Biochemist: Which surface of the sulfur carrier protein ThiS, from Candidatus Binatus sp., does this 75-residue minibinder cover?

The target is: MPGSIATSITLNGDSYPLDADTPLTALLERLNMRRGRVAVEINREIVLKANYDATMVRAGDNVEIINFVGGG

The starting binder is: SIEERLFAFLLRQFVLAVERVQRKYPRASEEEILARARLIAVLLMEDMYRENGLLGKFEAHLDRAQREARRISFQ

Predicted starting complex, target first:
């Protein structure tokens, strides 16, 4: 059945499966990313670090994560 | 010095952020690009400044980095 993958987001331009609303902090942990070394945009809005603990990622979100691991 | 090295890294991140914003928002004004790039640079660098005891310099470094990034990216 096309489209019955439960849910997904776009993560840095690629489809990424998301089967439930997921705290942003949990998503960063799954991606092995340090919250003090990233900038996150959800639906073209930058997420302030004070809001990370209260921010949920949901199906259909466009998520972009900038990581300064050296830019090269 | 650690202060000089942090500024150099901040400026690099600011310029890269400008380039990212320009690609993503090709019709944005220079001022919109710089404002968004500044926010990205803050998110990437503030904790590093704090960890090095230089948070008191961060605003001045951001102001300087923004002026330099403007010069590099738009002139």
């Amino acid at each position: 059945m096309p489209g019955s993958i439960a849910t997904s987001i776009t993560l840095n331009g690629d489809s990424y499966p998301l089967d439930a609303d997921t705290p942003l902090t949990a998503l960063l942990e799954r991606l092995n990313m340090r919250r003090g070394r990233v900038a996150v945009e959800i639906n073209r809005e930058i997420v302030l670090k004070a809001n990370y603990d209260a921010t949920m990622v949901r199906a259909g979100d466009n998520v972009e994560i900038i990581n300064f691991v050296g830019g090269g | 010095s650690i202060e000089e090295r942090l500024f150099a890294f901040l400026l690099r991140q600011f310029v890269l952020a400008v380039e990212r914003v320009q690609r993503k928002y090709p019709r944005a004004s220079e001022e919109e690009i710089l404002a968004r790039a500044r926010l990205i640079a803050v998110l990437l660098m503030e904790d590093m400044y704090r960890e090095n005891g230089l948070l008191g310099k961060f605003e001045a470094h951001l102001d300087r980095a923004q002026r330099e990034a403007r010069r590099i990216s738009f002139q």

Structural biologist: Two binder helices cover strands and loops carrying the target's nonpolar Ala39, Ile46, Ile66 and Phe68 and its charged Arg37, Glu41, Arg44 and Glu64, with Lys49 on a nearby helix. All structures and binding outcomes here come from calculation, not measurement.

Biochemist: What happens with F9Q, L16Y and Y25N?

Structural biologist: Binder Phe9 rests on target Phe68, Leu16 has no steady partner, and Tyr25 hydrogen-bonds to target Arg44. Predicted binding is much stronger, making this the best design so far. Gln9 keeps its contact, Tyr16 meets target Val69, and Asn25 only grazes Arg44. Binder Gln13 gains a hydrogen bond to Val69's backbone, and Arg20 a salt bridge to target Glu41. These may help, but no mutation can be credited alone.

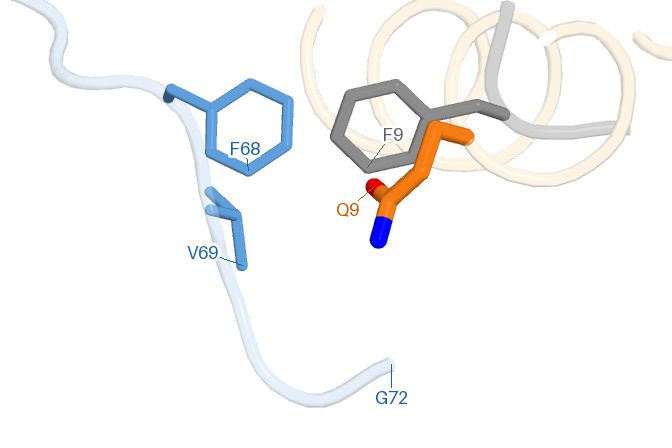
F9Q, with the old side chain gray, the new one orange, and target Phe68, Val69 and Gly72 blue. In every panel, a dashed line is a polar contact in that particular model; the description keeps to bonds found in a majority of the models.

Biochemist: And adding R12W and M45V?

Structural biologist: Arg12 brushes the target's tail, and Met45 touches target Phe68. The pair is predicted to be neutral and is left out. Trp12 finds no steady partner and Val45 still reaches Phe68, so little seems to change.

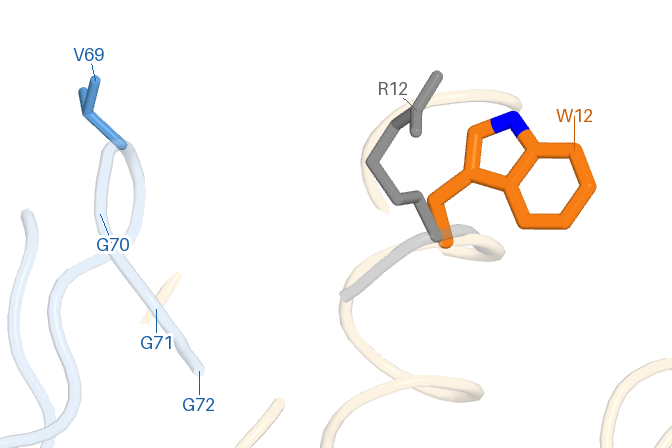
R12W beside target Val69, Gly70, Gly71 and Gly72.

Biochemist: What about L43E, L44K and D47N?

Structural biologist: The leucines cover target Val38, Ala39, Lys49 and Ile66, while Asp47 forms a salt bridge with that lysine. The calculation strongly disfavors this variant and gives no reliable pose. Burying charges against nonpolar surface while removing a salt bridge is probably costly.

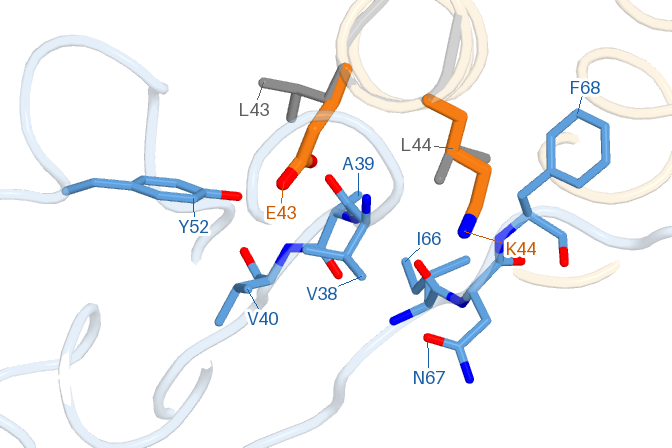
L44K and L43E, overlaid on the earlier pose, near target Val38, Ala39 and Ile66.

Biochemist: How do Q9K and E51G fare?

Structural biologist: Gln9 touches target Phe68, and Glu51 pairs with target Arg34 and Arg37. Predicted binding is weaker. Lys9 adds a hydrogen bond to the backbone of target Gly71, but Gly51 holds nothing, and binder Glu46 loses target Lys49. The lost salt bridges likely outweigh the gain.

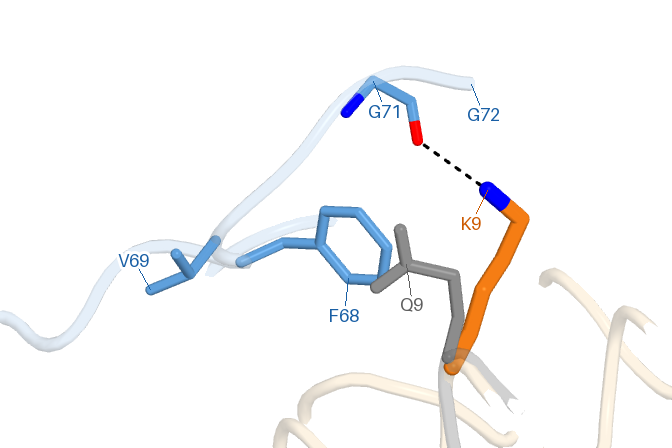
Q9K with target Phe68, Val69, Gly71 and Gly72.

Biochemist: What do R20Y and M48K do?

Structural biologist: Arg20 pairs with target Glu41 and Glu64 and touches Ile66; Met48 lies against target Arg37 and Phe68. The variant is favored and becomes the best design so far. Tyr20 hydrogen-bonds to Glu41 and contacts both Ile66 and Phe68, while Lys48 keeps only Arg37. A ring with a polar tip plausibly suits this border between nonpolar and acidic surface, though Lys48 may contribute.

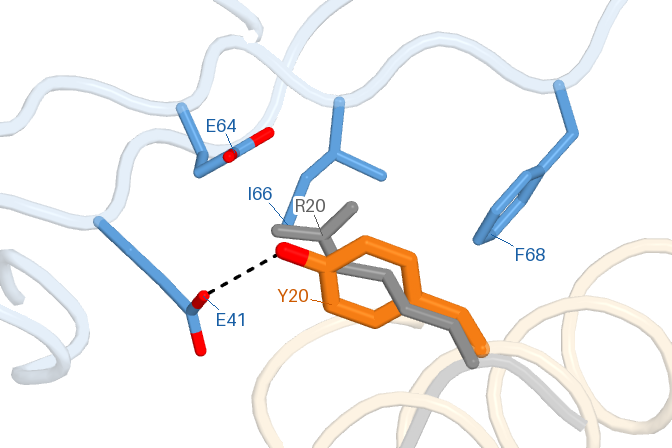
R20Y among target Glu41, Glu64, Ile66 and Phe68.

Biochemist: And R36E, E46V and E51D?

Structural biologist: Arg36 engages target Glu41, Ile46 and the Arg44 backbone. Glu46 pairs with target Lys49, and Glu51 with target Arg34 and Arg37. The set is predicted to be highly deleterious, leaving no trustworthy pose. Glu36 would probably repel Glu41, valine cannot form a salt bridge, and aspartate may fall short.

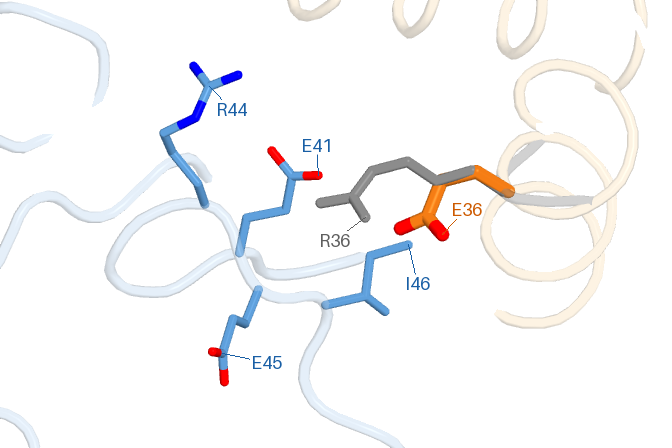
R36E, overlaid on the earlier pose, near target Glu41, Arg44 and Ile46.

Biochemist: What comes of L43F with E51A?

Structural biologist: Leu43 sits against target Ala39 and Lys49, and Glu51 holds the two target arginines. Predicted binding is much weaker, and the placement is uncertain. The ring may be too bulky there, while alanine gives up the charge pairing.

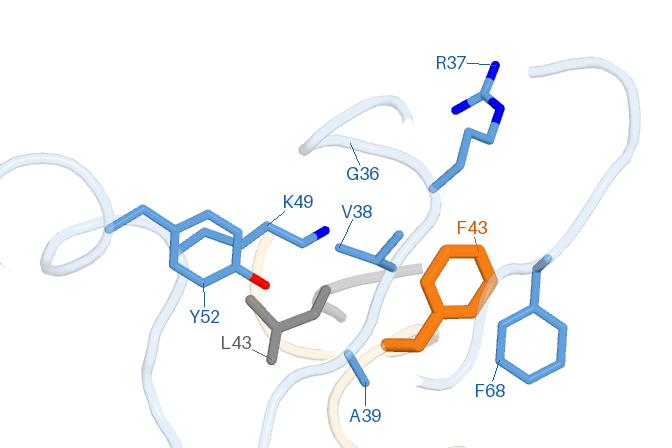
L43F near target Ala39, Lys49 and Tyr52.

Biochemist: How about Q13L, L39V and E46M?

Structural biologist: Gln13 now touches target Phe68 and hydrogen-bonds to the Gly71 backbone. Leu39 meets target Ile46, and Glu46 pairs with target Lys49. This variant is heavily disfavored, with no dependable pose. Losing a hydrogen bond, some nonpolar reach and a salt bridge could each matter.

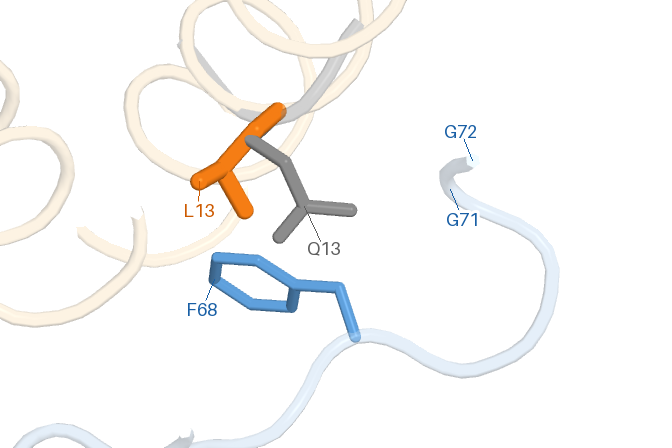
Q13L, overlaid on the earlier pose, with target Phe68, Gly71 and Gly72.

Biochemist: And Y16F with E51K?

Structural biologist: Tyr16 now leans on target Phe68, and Glu51 pairs with target Arg34 and Arg37. The combination is predicted to be deleterious. Phe16 keeps its contact, but Lys51 puts a positive charge near Arg37, making repulsion the likelier cause.

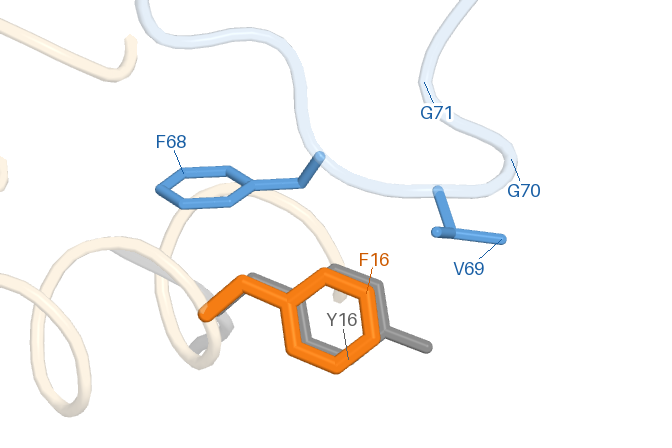
Y16F beside target Phe68 and Val69.

Biochemist: What follows from Q13I and R50G?

Structural biologist: Gln13 contacts target Phe68 and Gly71, while Arg50 sits near the like-charged target Lys49. Predicted binding is far weaker, and no clear pose emerges. Isoleucine cannot make glutamine's hydrogen bond, and glycine may loosen the binder's second helix.

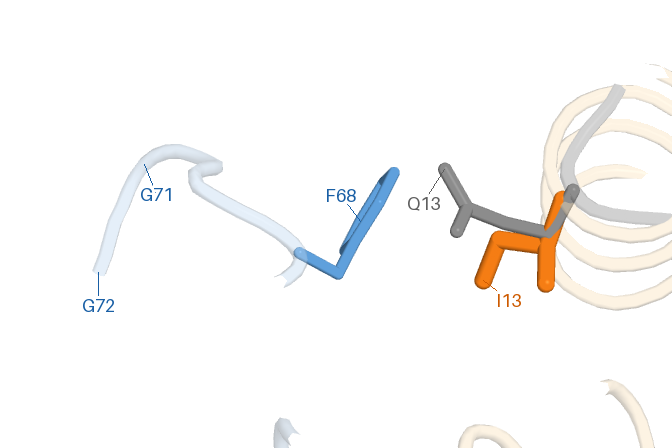
Q13I near target Phe68, Gly71 and Gly72.

Biochemist: What about Y16L and R50Q?

Structural biologist: Tyr16 rests on target Phe68, and Arg50 again neighbors target Lys49. The pair is predicted to be beneficial, giving a new best design so far. Leu16, the original residue, still reaches Phe68, and Gln50 has no steady partner. Glutamine may relieve repulsion while preserving the helix better than glycine, though neither mutation is isolated.

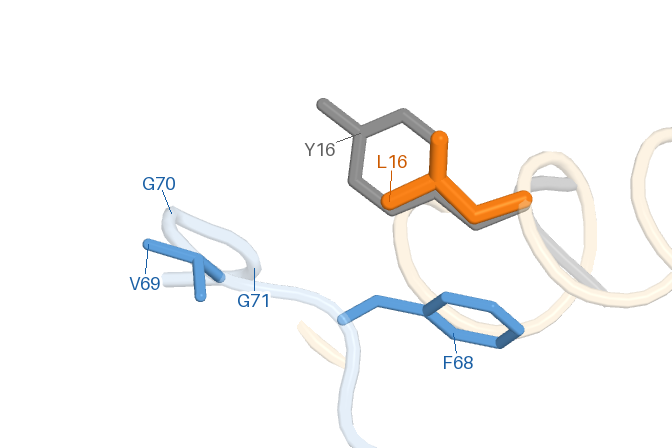
Y16L beside target Phe68 and Val69.

Biochemist: How do A17P and D47E fare?

Structural biologist: Ala17 touches target Phe68; Asp47 meets target Gly36 and pairs with Lys49. The calculation strongly disfavors them and cannot place the binder reliably. Proline probably distorts the first helix, and the longer acid may fit poorly.

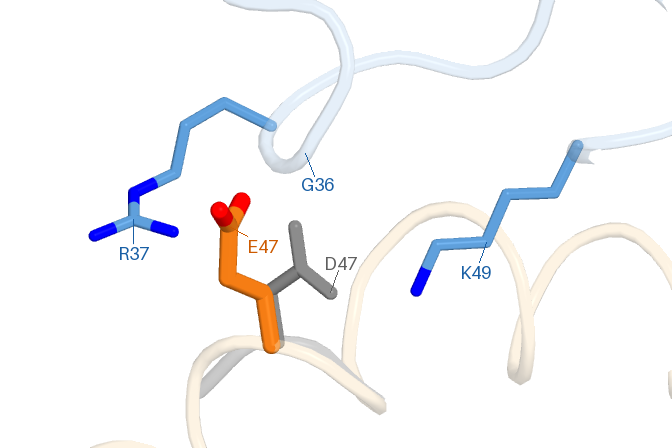
D47E, overlaid on the earlier pose, with target Gly36, Arg37 and Lys49.

Biochemist: And A17F with Y20R?

Structural biologist: Both old residues touch target Phe68, and Tyr20 also engages target Glu41 and Ile66. Predicted binding is much weaker, without a credible pose. Earlier designs accommodate Arg20, so crowding by Phe17 is a reasonable suspect, alongside the lost tyrosine contacts.

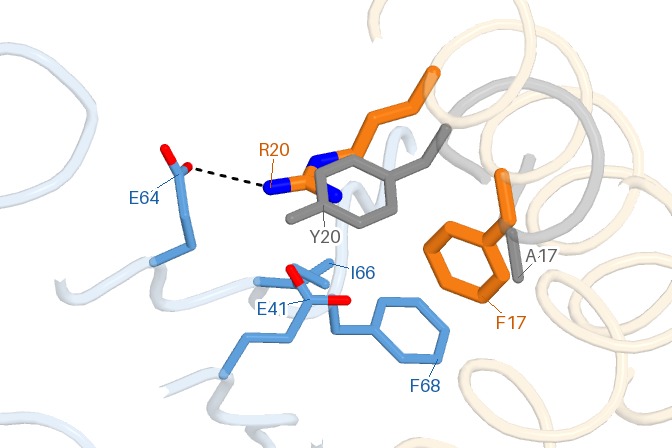
Y20R and A17F among target Glu41, Glu64, Ile66 and Phe68.

Biochemist: What do R12E and E59R do?

Structural biologist: Arg12 touches target Gly71, while Glu59, on the third helix, has no steady target contact. Predicted binding is about the same, and neither is kept. Glu12 hydrogen-bonds to Gly71's backbone and Arg59 stays unengaged, suggesting that both positions are peripheral.

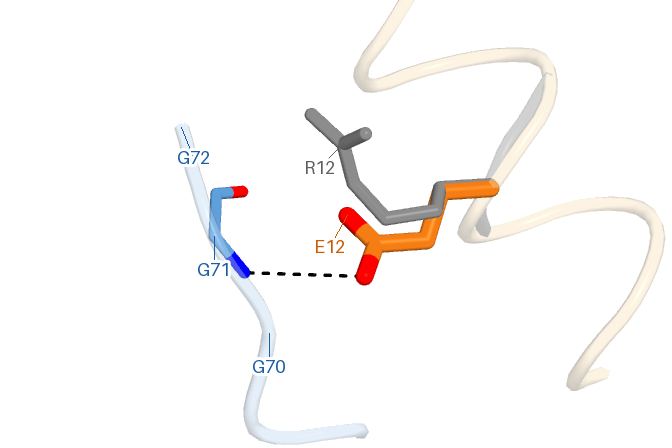
R12E beside target Gly70, Gly71 and Gly72.

Biochemist: How about Q13E, E46F and E51M?

Structural biologist: Gln13 lies on target Phe68, and the two glutamates pair with target Lys49 and Arg37. These mutations are predicted to be severely deleterious, and the pose is unresolved. Removing two salt bridges is a likely cause, and a charge beside Phe68 may add to it.

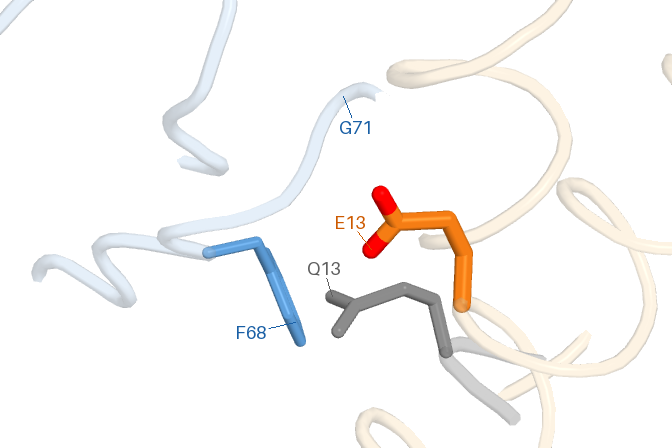
Q13E near target Phe68 and Gly71.

Biochemist: And Q13M with Y20I?

Structural biologist: Both old residues contact target Phe68, with Tyr20 also on target Glu41 and Ile66. The variant is strongly disfavored. The binder adopts a different pose in which neither new residue has a steady partner, perhaps because isoleucine lacks tyrosine's reach and hydroxyl.

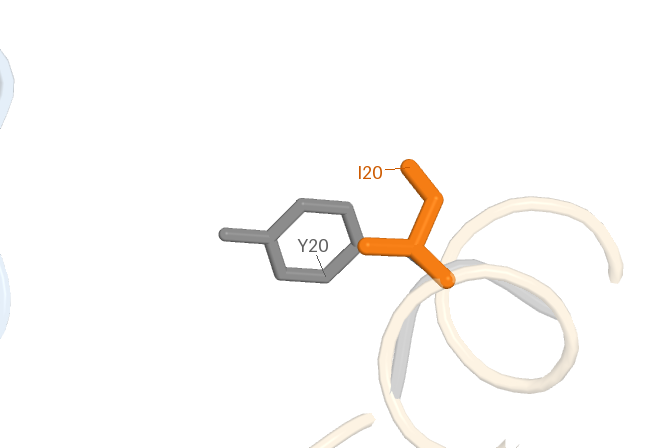
Y20I, with the old binder overlaid on the new pose and no target residue close enough to draw.

Biochemist: Which design is best overall?

Structural biologist: The one reached with Y16L and R50Q. It differs from the start by F9Q, R20Y, Y25N, M48K and R50Q, with far stronger predicted binding and a confidently modelled interface.

Its sequence is: SIEERLFAQLLRQFVLAVEYVQRKNPRASEEEILARARLIAVLLMEDKYQENGLLGKFEAHLDRAQREARRISFQ

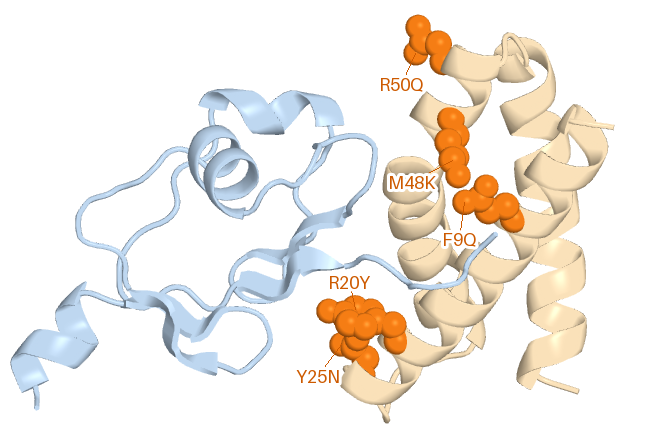
The final complex, with the target pale blue, the binder pale orange, and side chains that differ from the start as orange spheres.

Biochemist: So what does this target want from a binder?

Structural biologist: The predictions favor a nonpolar center ringed by matching charges, though grouped mutations leave individual roles inferred. Binder Gln13, Leu16, a small Ala17 and Tyr20 surround target Phe68, with the tyrosine also hydrogen-bonding to target Glu41. The binder's aliphatic Leu39, Ile40, Leu43 and Leu44 cover target Val38, Ala39, Ile46 and Ile66.

Around that center, the binder's positive Arg36 and Lys24 meet target Glu41 and Glu64, its acidic Glu46 and Asp47 meet target Lys49, and its Glu51 meets target Arg37. A neutral, helix-friendly residue appears to suit binder position 50, while positions 12 and 59 seem tolerant. The calculation disfavors variants that put charge at binder positions 43 and 44, bulk at 17 or 43, or proline or glycine within the contact helices, as well as those that replace Gln13 or Tyr20 or strip away the rim's salt bridges.